Redesigning a minibinder against the molybdopterin-guanine dinucleotide biosynthesis adapter protein

Target sequence: MSSDDPKRGTLTVLQVVGPSDTGKTTLLERLVEQFGERTDGRIATVKAIHHDVEPDTPGEDTHRHRTAGADTAIGITPSLSFRITPGGKGDDDVAALESVLADLERDGYDVALVEGFTAAGLPAVVLGTAGLHEAERERDGRVIAAGETADDVDLEAVLAYLTPR

Starting binder, 74 residues: SEELRLSRVARYYYDYLKSALLREGVSEADAITVARAFARFFDELGIPYPNAIMVIARDGGRIRVDLRLLDRSQ

Co-folded model of the target and the binder:
């Protein structure tokens, strides 16, 4: 749920937005590592998978008849569980993101780091400020930190936002 | 280990998910298990290009991977 109060209730949400190759994933990895070193809090990362892969293989069966989709709960190892579920039906990726964030909050997570979903307008770190800075000056969201790449971001300021105690 | 026979699209998602899980510190054996399950599930659904939301949620030393499929074509 987007709100004007970036830390309300039990879940703190932070977006990382910017062009490819500015280090969004690298920044998320650093934040996860540092958060875990500083607290016993529970953290999740959230990203969209949007791939425009078009198979153009001669002779491949590119038309598949539908098979009824079913939830798949995959077996658990001591260190990992995996689930595939049909998502919410609808046109709005932001609504789907909000549902995920609500579930994380219900499950007792402390922090969710969101890669992308620029239209959501959540509190964010903005990478690639030279080109994106002009677009973001219209202020549709809150900017917690900014930098040309992950290496240019004030990591301590971001961590202070994620761990207010 | 024995590689699954997958469509080209499902193989792309298998490779993508396995790589993403390895970057998150998931063991190779577990990353393969999850990527195989996803690829098999995807092939059985017959959906060529599912958009999805990937959630990797950590609780101490345990990792939960949720893939929530978006049922909309682009």
């Amino acid at each position: 749920m987007s709100s004007d109060d970036p830390k309300r209730g039990t879940l703190t949400v932070l977006q990382v937005v910017g062009p490819s190759d500015t280090g969004k994933t690298t920044l998320l990895e650093r934040l996860v590592e540092q958060f875990g070193e500083r607290t016993d809090g529970r953290i999740a990362t959230v990203k969209a998978i949007h791939h425009d892969v078009e198979p153009d293989t001669p002779g491949e069966d590119t038309h598949r008849h539908r098979t009824a989709g079913a939830d798949t709960a995959i077996g658990i190892t001591p260190s990992l569980s995996f689930r595939i579920t049909p998502g919410g039906k609808g046109d709005d990726d932001v609504a789907a993101l909000e549902s995920v964030l609500a579930d994380l909050e219900r499950d007792g997570y402390d922090v969710a780091l969101v890669e992308g979903f620029t239209a959501a307008g959540l509190p964010a770190v903005v990478l690639g400020t030279a080109g994106l800075h002009e677009a973001e000056r219209e202020r549709d969201g809150r900017v917690i930190a900014a930098g040309e790449t992950a290496d240019d971001v004030d990591l301590e300021a971001v961590l202070a936002y994620l761990t207010p105690r | 280990s024995e590689e699954l026979r997958l469509s080209r699209v499902a193989r792309y998602y298998y490779d993508y998910l396995k790589s993403a899980l390895l970057r998150e510190g998931v063991s190779e054996a577990d990353a393969i298990t999850v990527a195989r399950a996803f690829a098999r599930f995807f092939d059985e659904l017959g959906i060529p290009y599912p958009n999805a939301i990937m959630v990797i949620a950590r609780d101490g030393g345990r990792i939960r991977v949720d893939l929530r499929l978006l049922d909309r074509s682009q």

The site on this adapter protein centered on two strand edges. The binder's first strand paired with target Ile43 to Ile49, and its second with target Ser79 to Gly87. Its first helix lay against the target loop from His50 to Asp56, while its second covered target Leu80, Phe82 and Ile84.

All structures and outcomes here were computed, not measured. Each mutant was built on the best design so far and compared with it.

1. Y49R+M54F against this target: predicted unfavorable. Binder loop residue Tyr49 had packed against target Val53, Glu54 and Pro55 and hydrogen-bonded to the Glu54 backbone; arginine offered only a salt bridge to Glu54. On the binder's first strand, Phe54 kept the backbone bond to target Lys47 but stopped packing against it. Either loss could have mattered, and the starting design stayed.

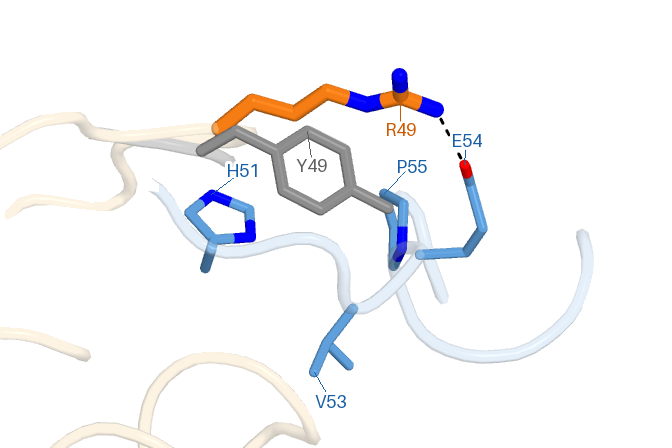
Y49R beside target His51, Val53, Glu54 and Pro55, with the old side chain gray, the new one orange and target residues blue. These views use one predicted model apiece and draw its polar contacts as dashes; the text goes by what most predictions agree on, which may be fewer bonds.

2. Engineered into the starting design, Y16E+L45R+I56V tightened predicted binding. Position 16 in the first helix traded packing on target Ile49 for a hydrogen bond to target His51, a reasonable partner for a carboxylate. Binder Arg45 found no steady partner, and binder Val56 kept the backbone pairing with target Thr45, which also gained a hydrogen bond from binder Glu24. Credit could not be divided, and all three edits were carried forward.

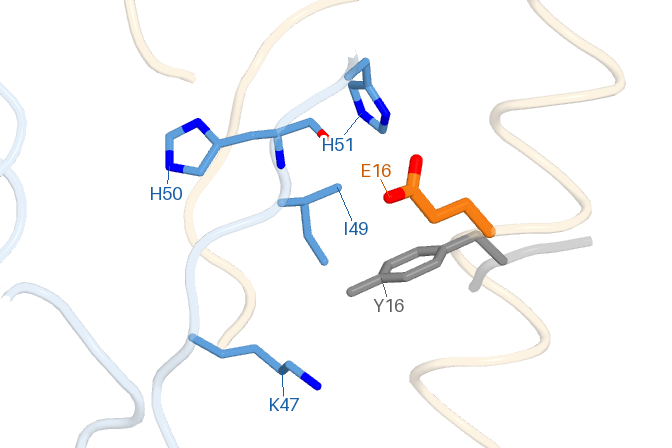
Y16E with target Lys47, Ile49, His50 and His51.

3. When A52V was applied, the modelled interaction strengthened. This first-strand position made the same backbone bond to target Ile49 before and after. Valine favors strands, so it may have steadied the pairing. Nearby, binder Val9 and Tyr12 gained packing on target His51, while binder Glu16 lost it. The edit was kept.

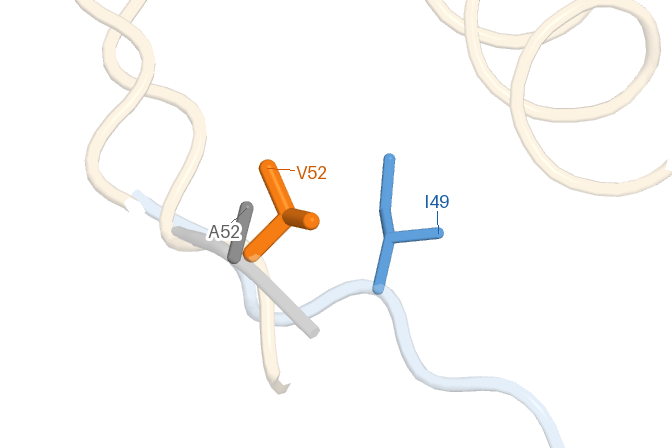
A52V next to target Ile49.

4. For Y12A+D71E, the computed call was no real difference. Alanine in the first helix still touched target His51 but lost the tyrosine's hydrogen bond to the target His50 backbone. Binder position 71, ending the second strand, exchanged a salt bridge with target Arg66 for backbone bonds to target Gly88 and Gly90. Gains and losses may have cancelled; neither edit was kept.

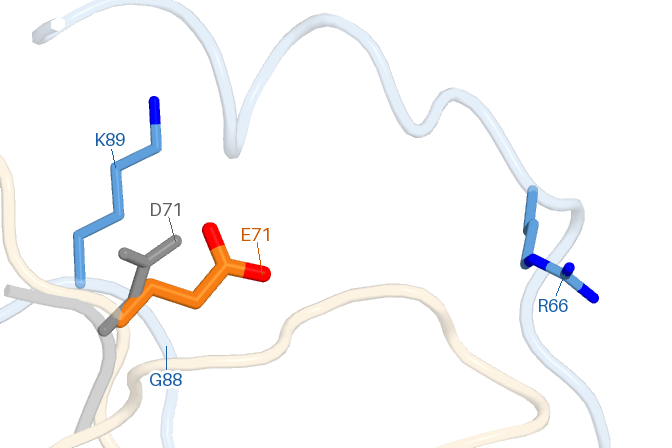
D71E with target Arg66, Gly88 and Lys89.

5. R23A+F41Y against the target: predicted roughly neutral. Shortening Arg23 in the binder's first helix removed its salt bridge to target Glu29. In the second helix, Tyr41 stayed on target Ala73 and Ile84 and added a hydrogen bond to the target Asp71 backbone. The salt bridge seemed either dispensable or compensated, and the mutant was set aside.

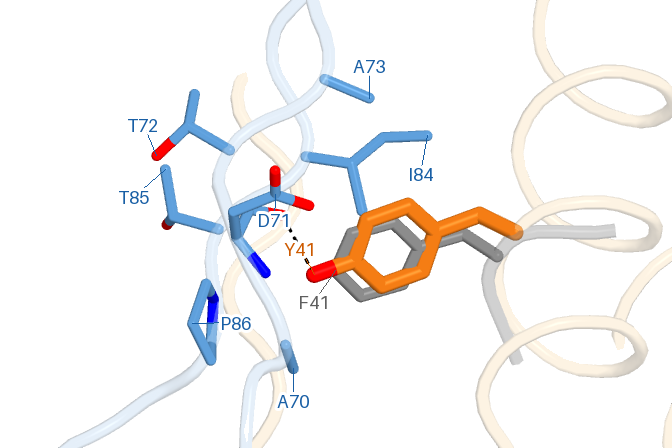
F41Y among target Asp71, Thr72, Ala73, Ile84 and Pro86.

6. Built into the best design so far, N51L+M54S+R72V loosened predicted binding drastically, and the binder could no longer be placed reliably. Binder Asn51 had hydrogen-bonded to target Asp93, binder Met54 had packed on target Lys47, and binder Arg72 had lacked a steady partner. That made the first-strand edits the likelier causes, though neither was isolated.

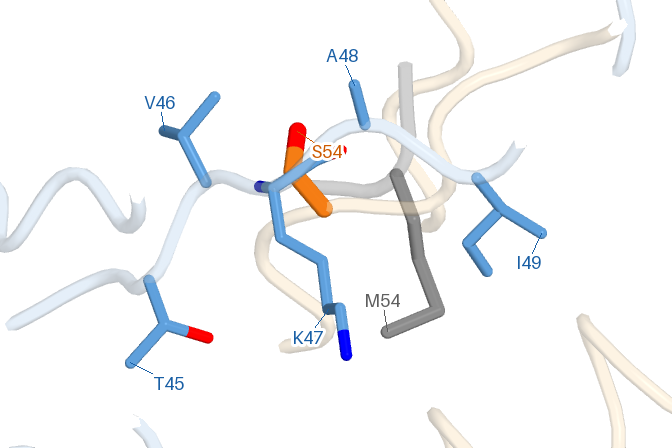
M54S laid onto the earlier design's pose, beside target Thr45 through Ile49.

7. With E24D applied, the interaction was expected to weaken. Glu24 in the binder's first helix had hydrogen-bonded to target Thr45 and packed against it, whereas aspartate hardly reached it. The charge was unchanged, so the missing methylene was the probable cause. Glutamate stayed.

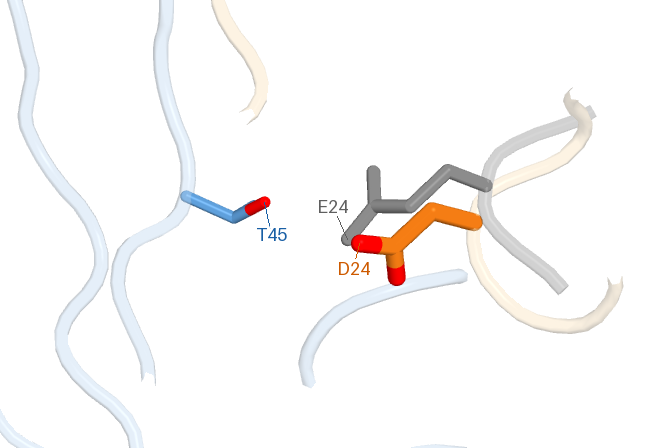
E24D next to target Thr45.

8. The predicted call on M54A+I63F was about the same. Binder Ala54 lost packing on target Lys47 but held the backbone bond, suggesting that a long side chain was optional there. On the second strand, Phe63 reproduced isoleucine's packing on target Leu80 and its backbone bonds to target Ser79 and Ser81. Neither edit went forward.

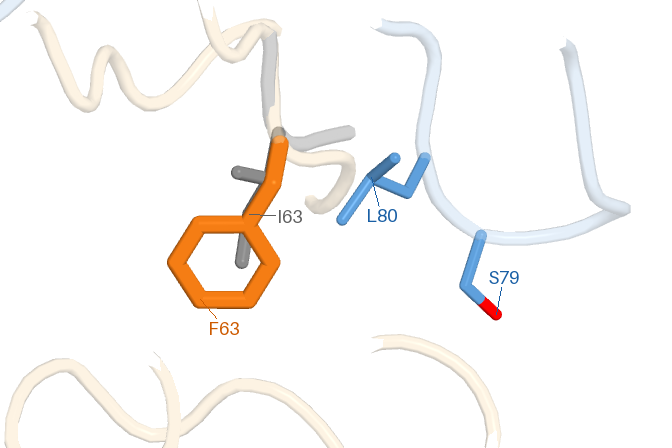
I63F with target Ser79 and Leu80.

9. V9H+M54D against the target: predicted strongly unfavorable, with no trustworthy bound structure. Binder Val9, in the first helix, had rested on target His51, and binder Met54 on target Lys47. Aspartate, like serine earlier, put a small polar group in the middle of a pairing strand, which may have destabilized it. Both came with other edits, however, so the histidine could not be cleared.

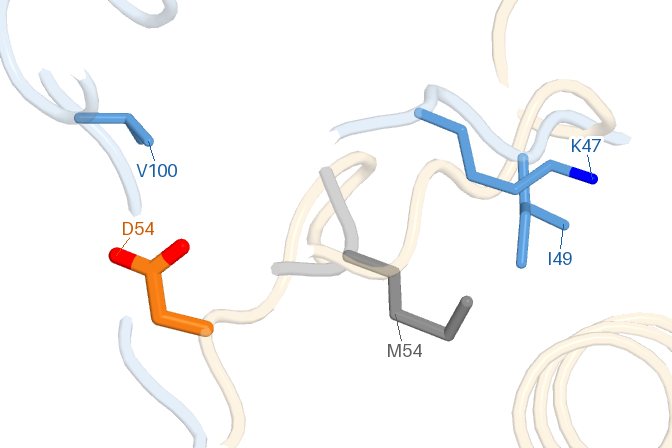
M54D laid onto the earlier design's pose, with target Lys47, Ile49 and Val100.

10. Introduced into the best design so far, E44A+R64F tightened modelled binding. Position 64 on the second strand gave up a salt bridge with target Asp107 and packed along target Ser81, Phe82 and Arg83. A ring covering that strand plausibly offered more than the ion pair. Position 44 in the second helix had no steady contact in either form, though alanine may have helped the helix. Both edits were carried forward.

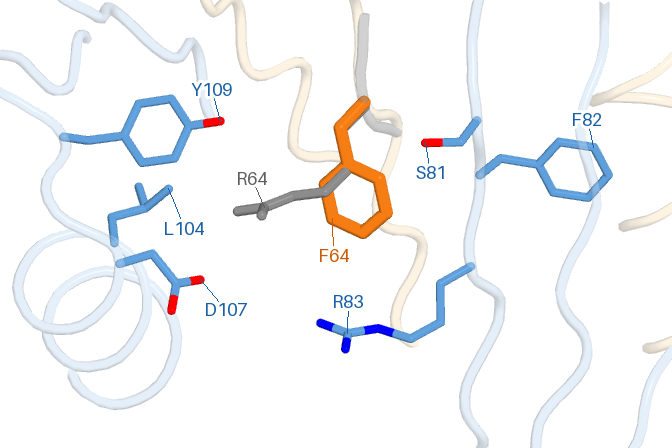
R64F with target Ser81, Phe82, Arg83, Leu104, Asp107 and Tyr109.

11. When I63L was applied, predicted binding persisted essentially unchanged. Leucine covered target Leu80 as isoleucine had, kept the backbone bond to target Ser81 and added one to target Ser79. Together with the earlier phenylalanine, this suggested a position open to several hydrophobic shapes. Isoleucine stayed.

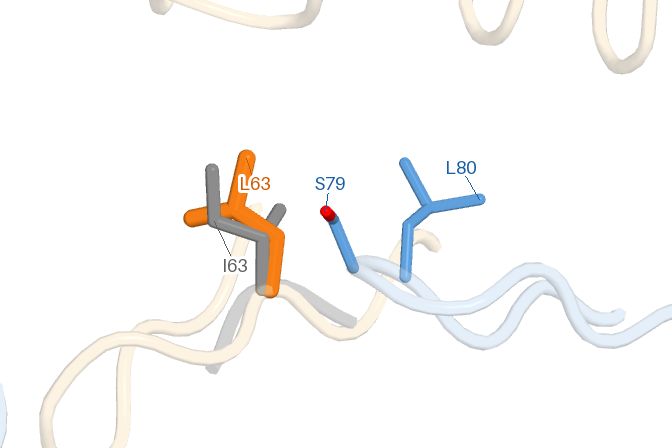
I63L beside target Ser79 and Leu80.

12. For A37I+L69F, the computed call was worse. Ile37 in the binder's second helix touched target Phe82, as alanine had. Phe69 on the second strand kept its backbone bonds and added packing on target Ile84, Thr85 and Pro86. The contacts did not explain the decline, although crowding by the larger side chains was one possibility.

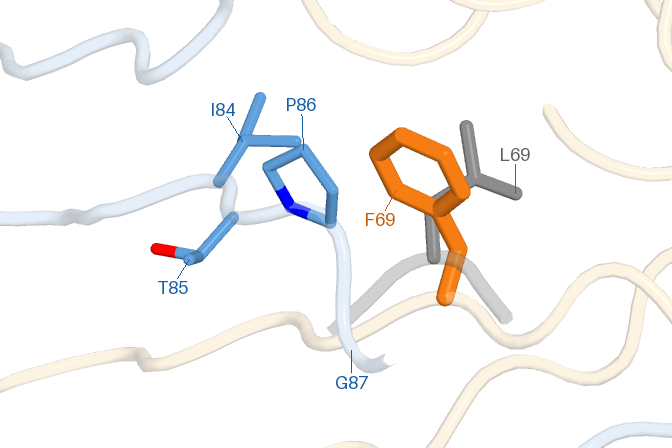
L69F along target Ile84, Thr85, Pro86 and Gly87.

13. R23K+A57T+D71E against the target: predicted highly unfavorable, leaving the binder's placement uncertain. Previously, binder Arg23 had paired with target Glu29, binder Ala57 had sat against target Tyr109, and binder Asp71 had made backbone bonds to target Gly88 and Gly90. Earlier mutants had tolerated D71E and the loss of Arg23, so suspicion fell on the bulkier threonine in the first strand, without proof.

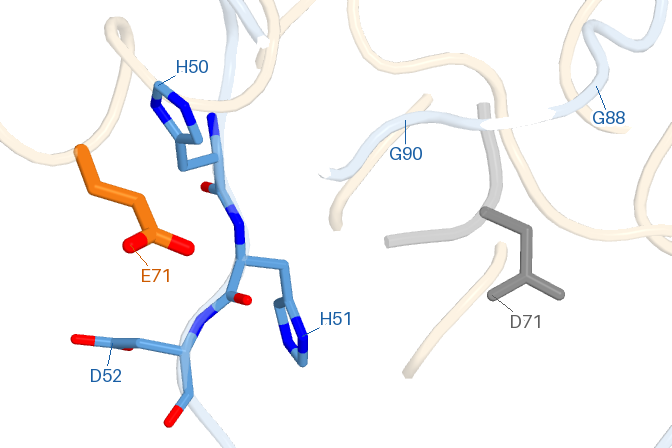
D71E laid onto the earlier design's pose, with target His50, His51, Asp52, Gly88 and Gly90.

14. Added to the best design so far, D43N+R58Y loosened predicted binding. Position 43 in the second helix still had no steady contact, and Tyr58 on the first strand kept arginine's contacts with target Val32 and Ile43. These local contacts gave no explanation. Elsewhere, binder Leu17 left target Ile49, and binder Arg68 lost its hydrogen bond to target Ser99.

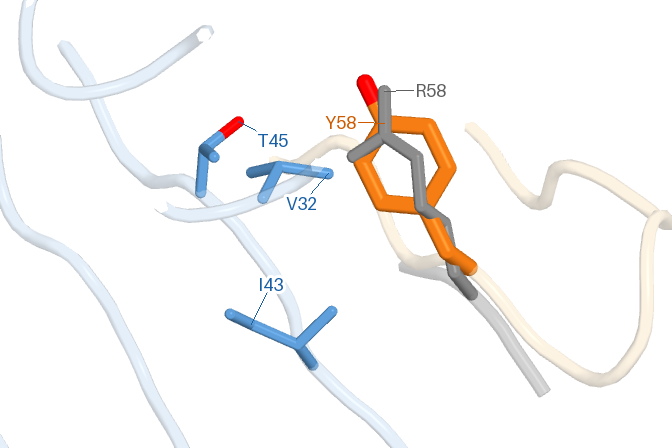
R58Y with target Val32, Ile43 and Thr45.

15. When E24N+F41A+R72T was applied, the modelled interaction weakened. Binder Phe41 had spanned target Asp71, Ala73 and Ile84 through Pro86, while alanine only grazed Ile84. Binder Asn24 lost the hydrogen bond to target Thr45, as the similarly short aspartate had. Binder loop residue Thr72 stayed on target Gly90, so the other two edits were the likelier causes.

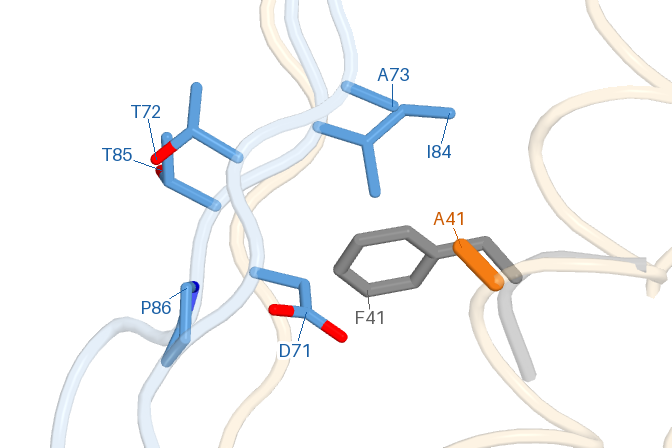
F41A among target Asp71, Ala73, Ile84, Thr85 and Pro86.

16. The predicted call on L17I+Y49H was little difference. Ile17 in the binder's first helix largely withdrew from target Ile49, while binder His49 packed on target Pro55 as tyrosine had. A smaller ring apparently sufficed against the proline. Neither edit was adopted.

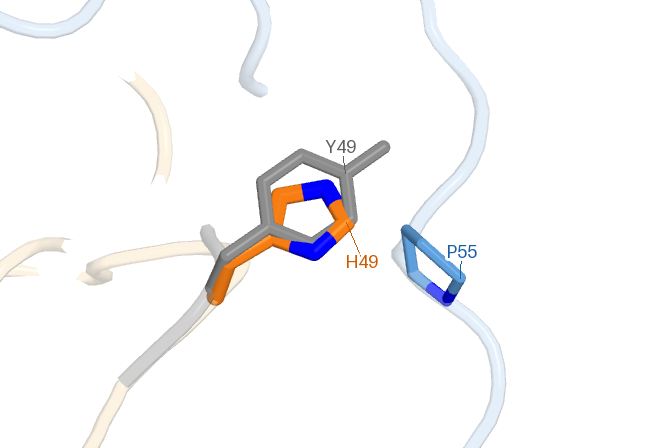
Y49H next to target Pro55.

17. E16G+P48T+L70V against the target: predicted unfavorable. Binder position 16 lost its packing on target Ile49, and binder loop position 48 lost target Pro55. On the second strand, position 70 shifted from target Gly87 and Gly90 to Asp91. Putting glycine in a helix and removing a loop proline may also have made the binder floppier, but the effects could not be separated.

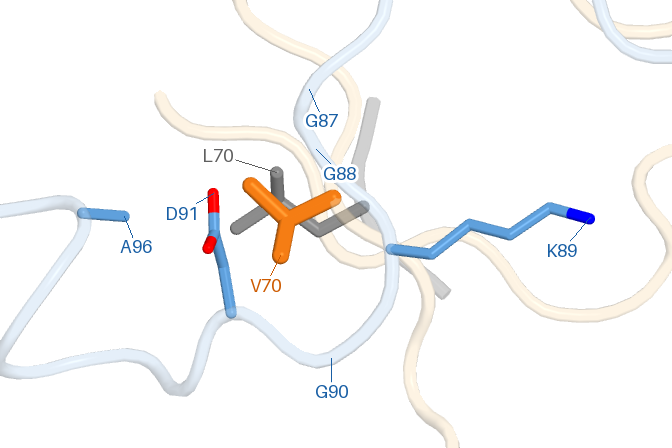
L70V with target Gly87 through Asp91 and Ala96.

18. Engineered into the best design so far, D43E roughly preserved predicted binding. Neither acid at this second-helix position made steady contact with the target, so extra length at the same charge presumably had little to act on. Aspartate stayed.

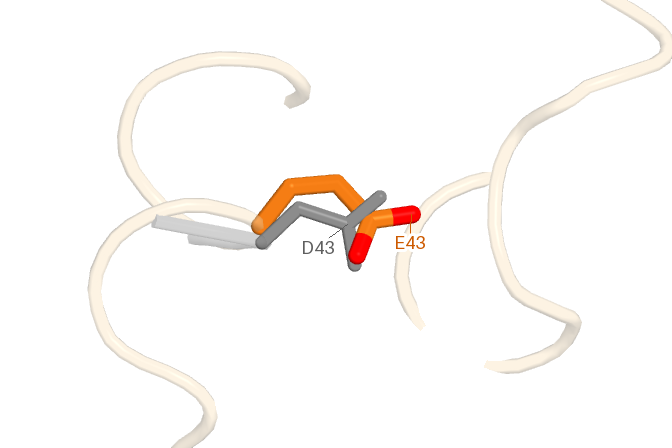
D43E, with no target residue close enough to be drawn.

19. With R8W+T33S applied, binding was expected to weaken. Arg8 in the binder's first helix had formed a salt bridge with target Asp56 and a hydrogen bond to the target Glu54 backbone. Tryptophan made neither and only brushed Asp56. Position 33 in the second helix was marginal before and after, so losing a positive charge beside this acidic loop was the likelier cause. The mutant was dropped.

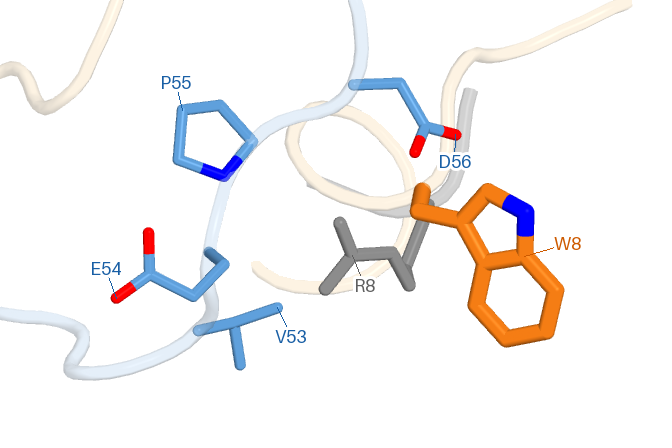
R8W with target Val53, Glu54, Pro55 and Asp56.

The overall best was mutant 10, carrying Y16E+E44A+L45R+A52V+I56V+R64F. It was predicted to be far better than the starting binder, with a confidently modelled interface.

Final sequence: SEELRLSRVARYYYDELKSALLREGVSEADAITVARAFARFFDARGIPYPNVIMVVARDGGRIFVDLRLLDRSQ

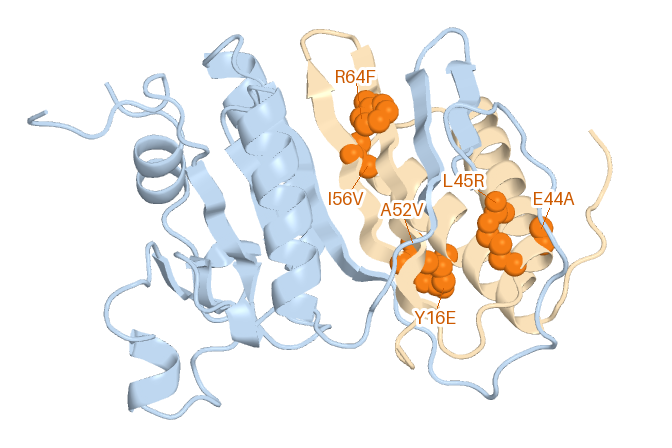
The final complex, with the target pale blue, the binder pale orange and side chains that differ from the start as orange spheres.

The predictions favored a binder that paired its backbone with both target strand edges. On the binder's first strand, valine beat alanine at 52, the only gain traced to a single edit. Binder Ile53 and Val55 supplied hydrophobic packing against target Phe117, Val100 and Leu104. On the second strand, position 63 accepted several hydrophobic residues over target Leu80, and phenylalanine at 64 was favored in company with E44A.

From the helices, the models appeared to favor an aromatic ring at 41 over target Ile84, arginine at 8 beside target Asp56, and a glutamate at 24 long enough to reach target Thr45. Binder Glu16 and Arg45 arrived together with Val56; they ended up packing on target Ile49 and forming a salt bridge with target Asp71, respectively.

The clearest thing to avoid was shortening binder position 24. With less certainty, because the edits came in groups, the predictions also argued against small polar residues at 54, added bulk at 37, 57 or 69, glycine at 16, and giving up the rings at 48 and 49 that rested on target Pro55.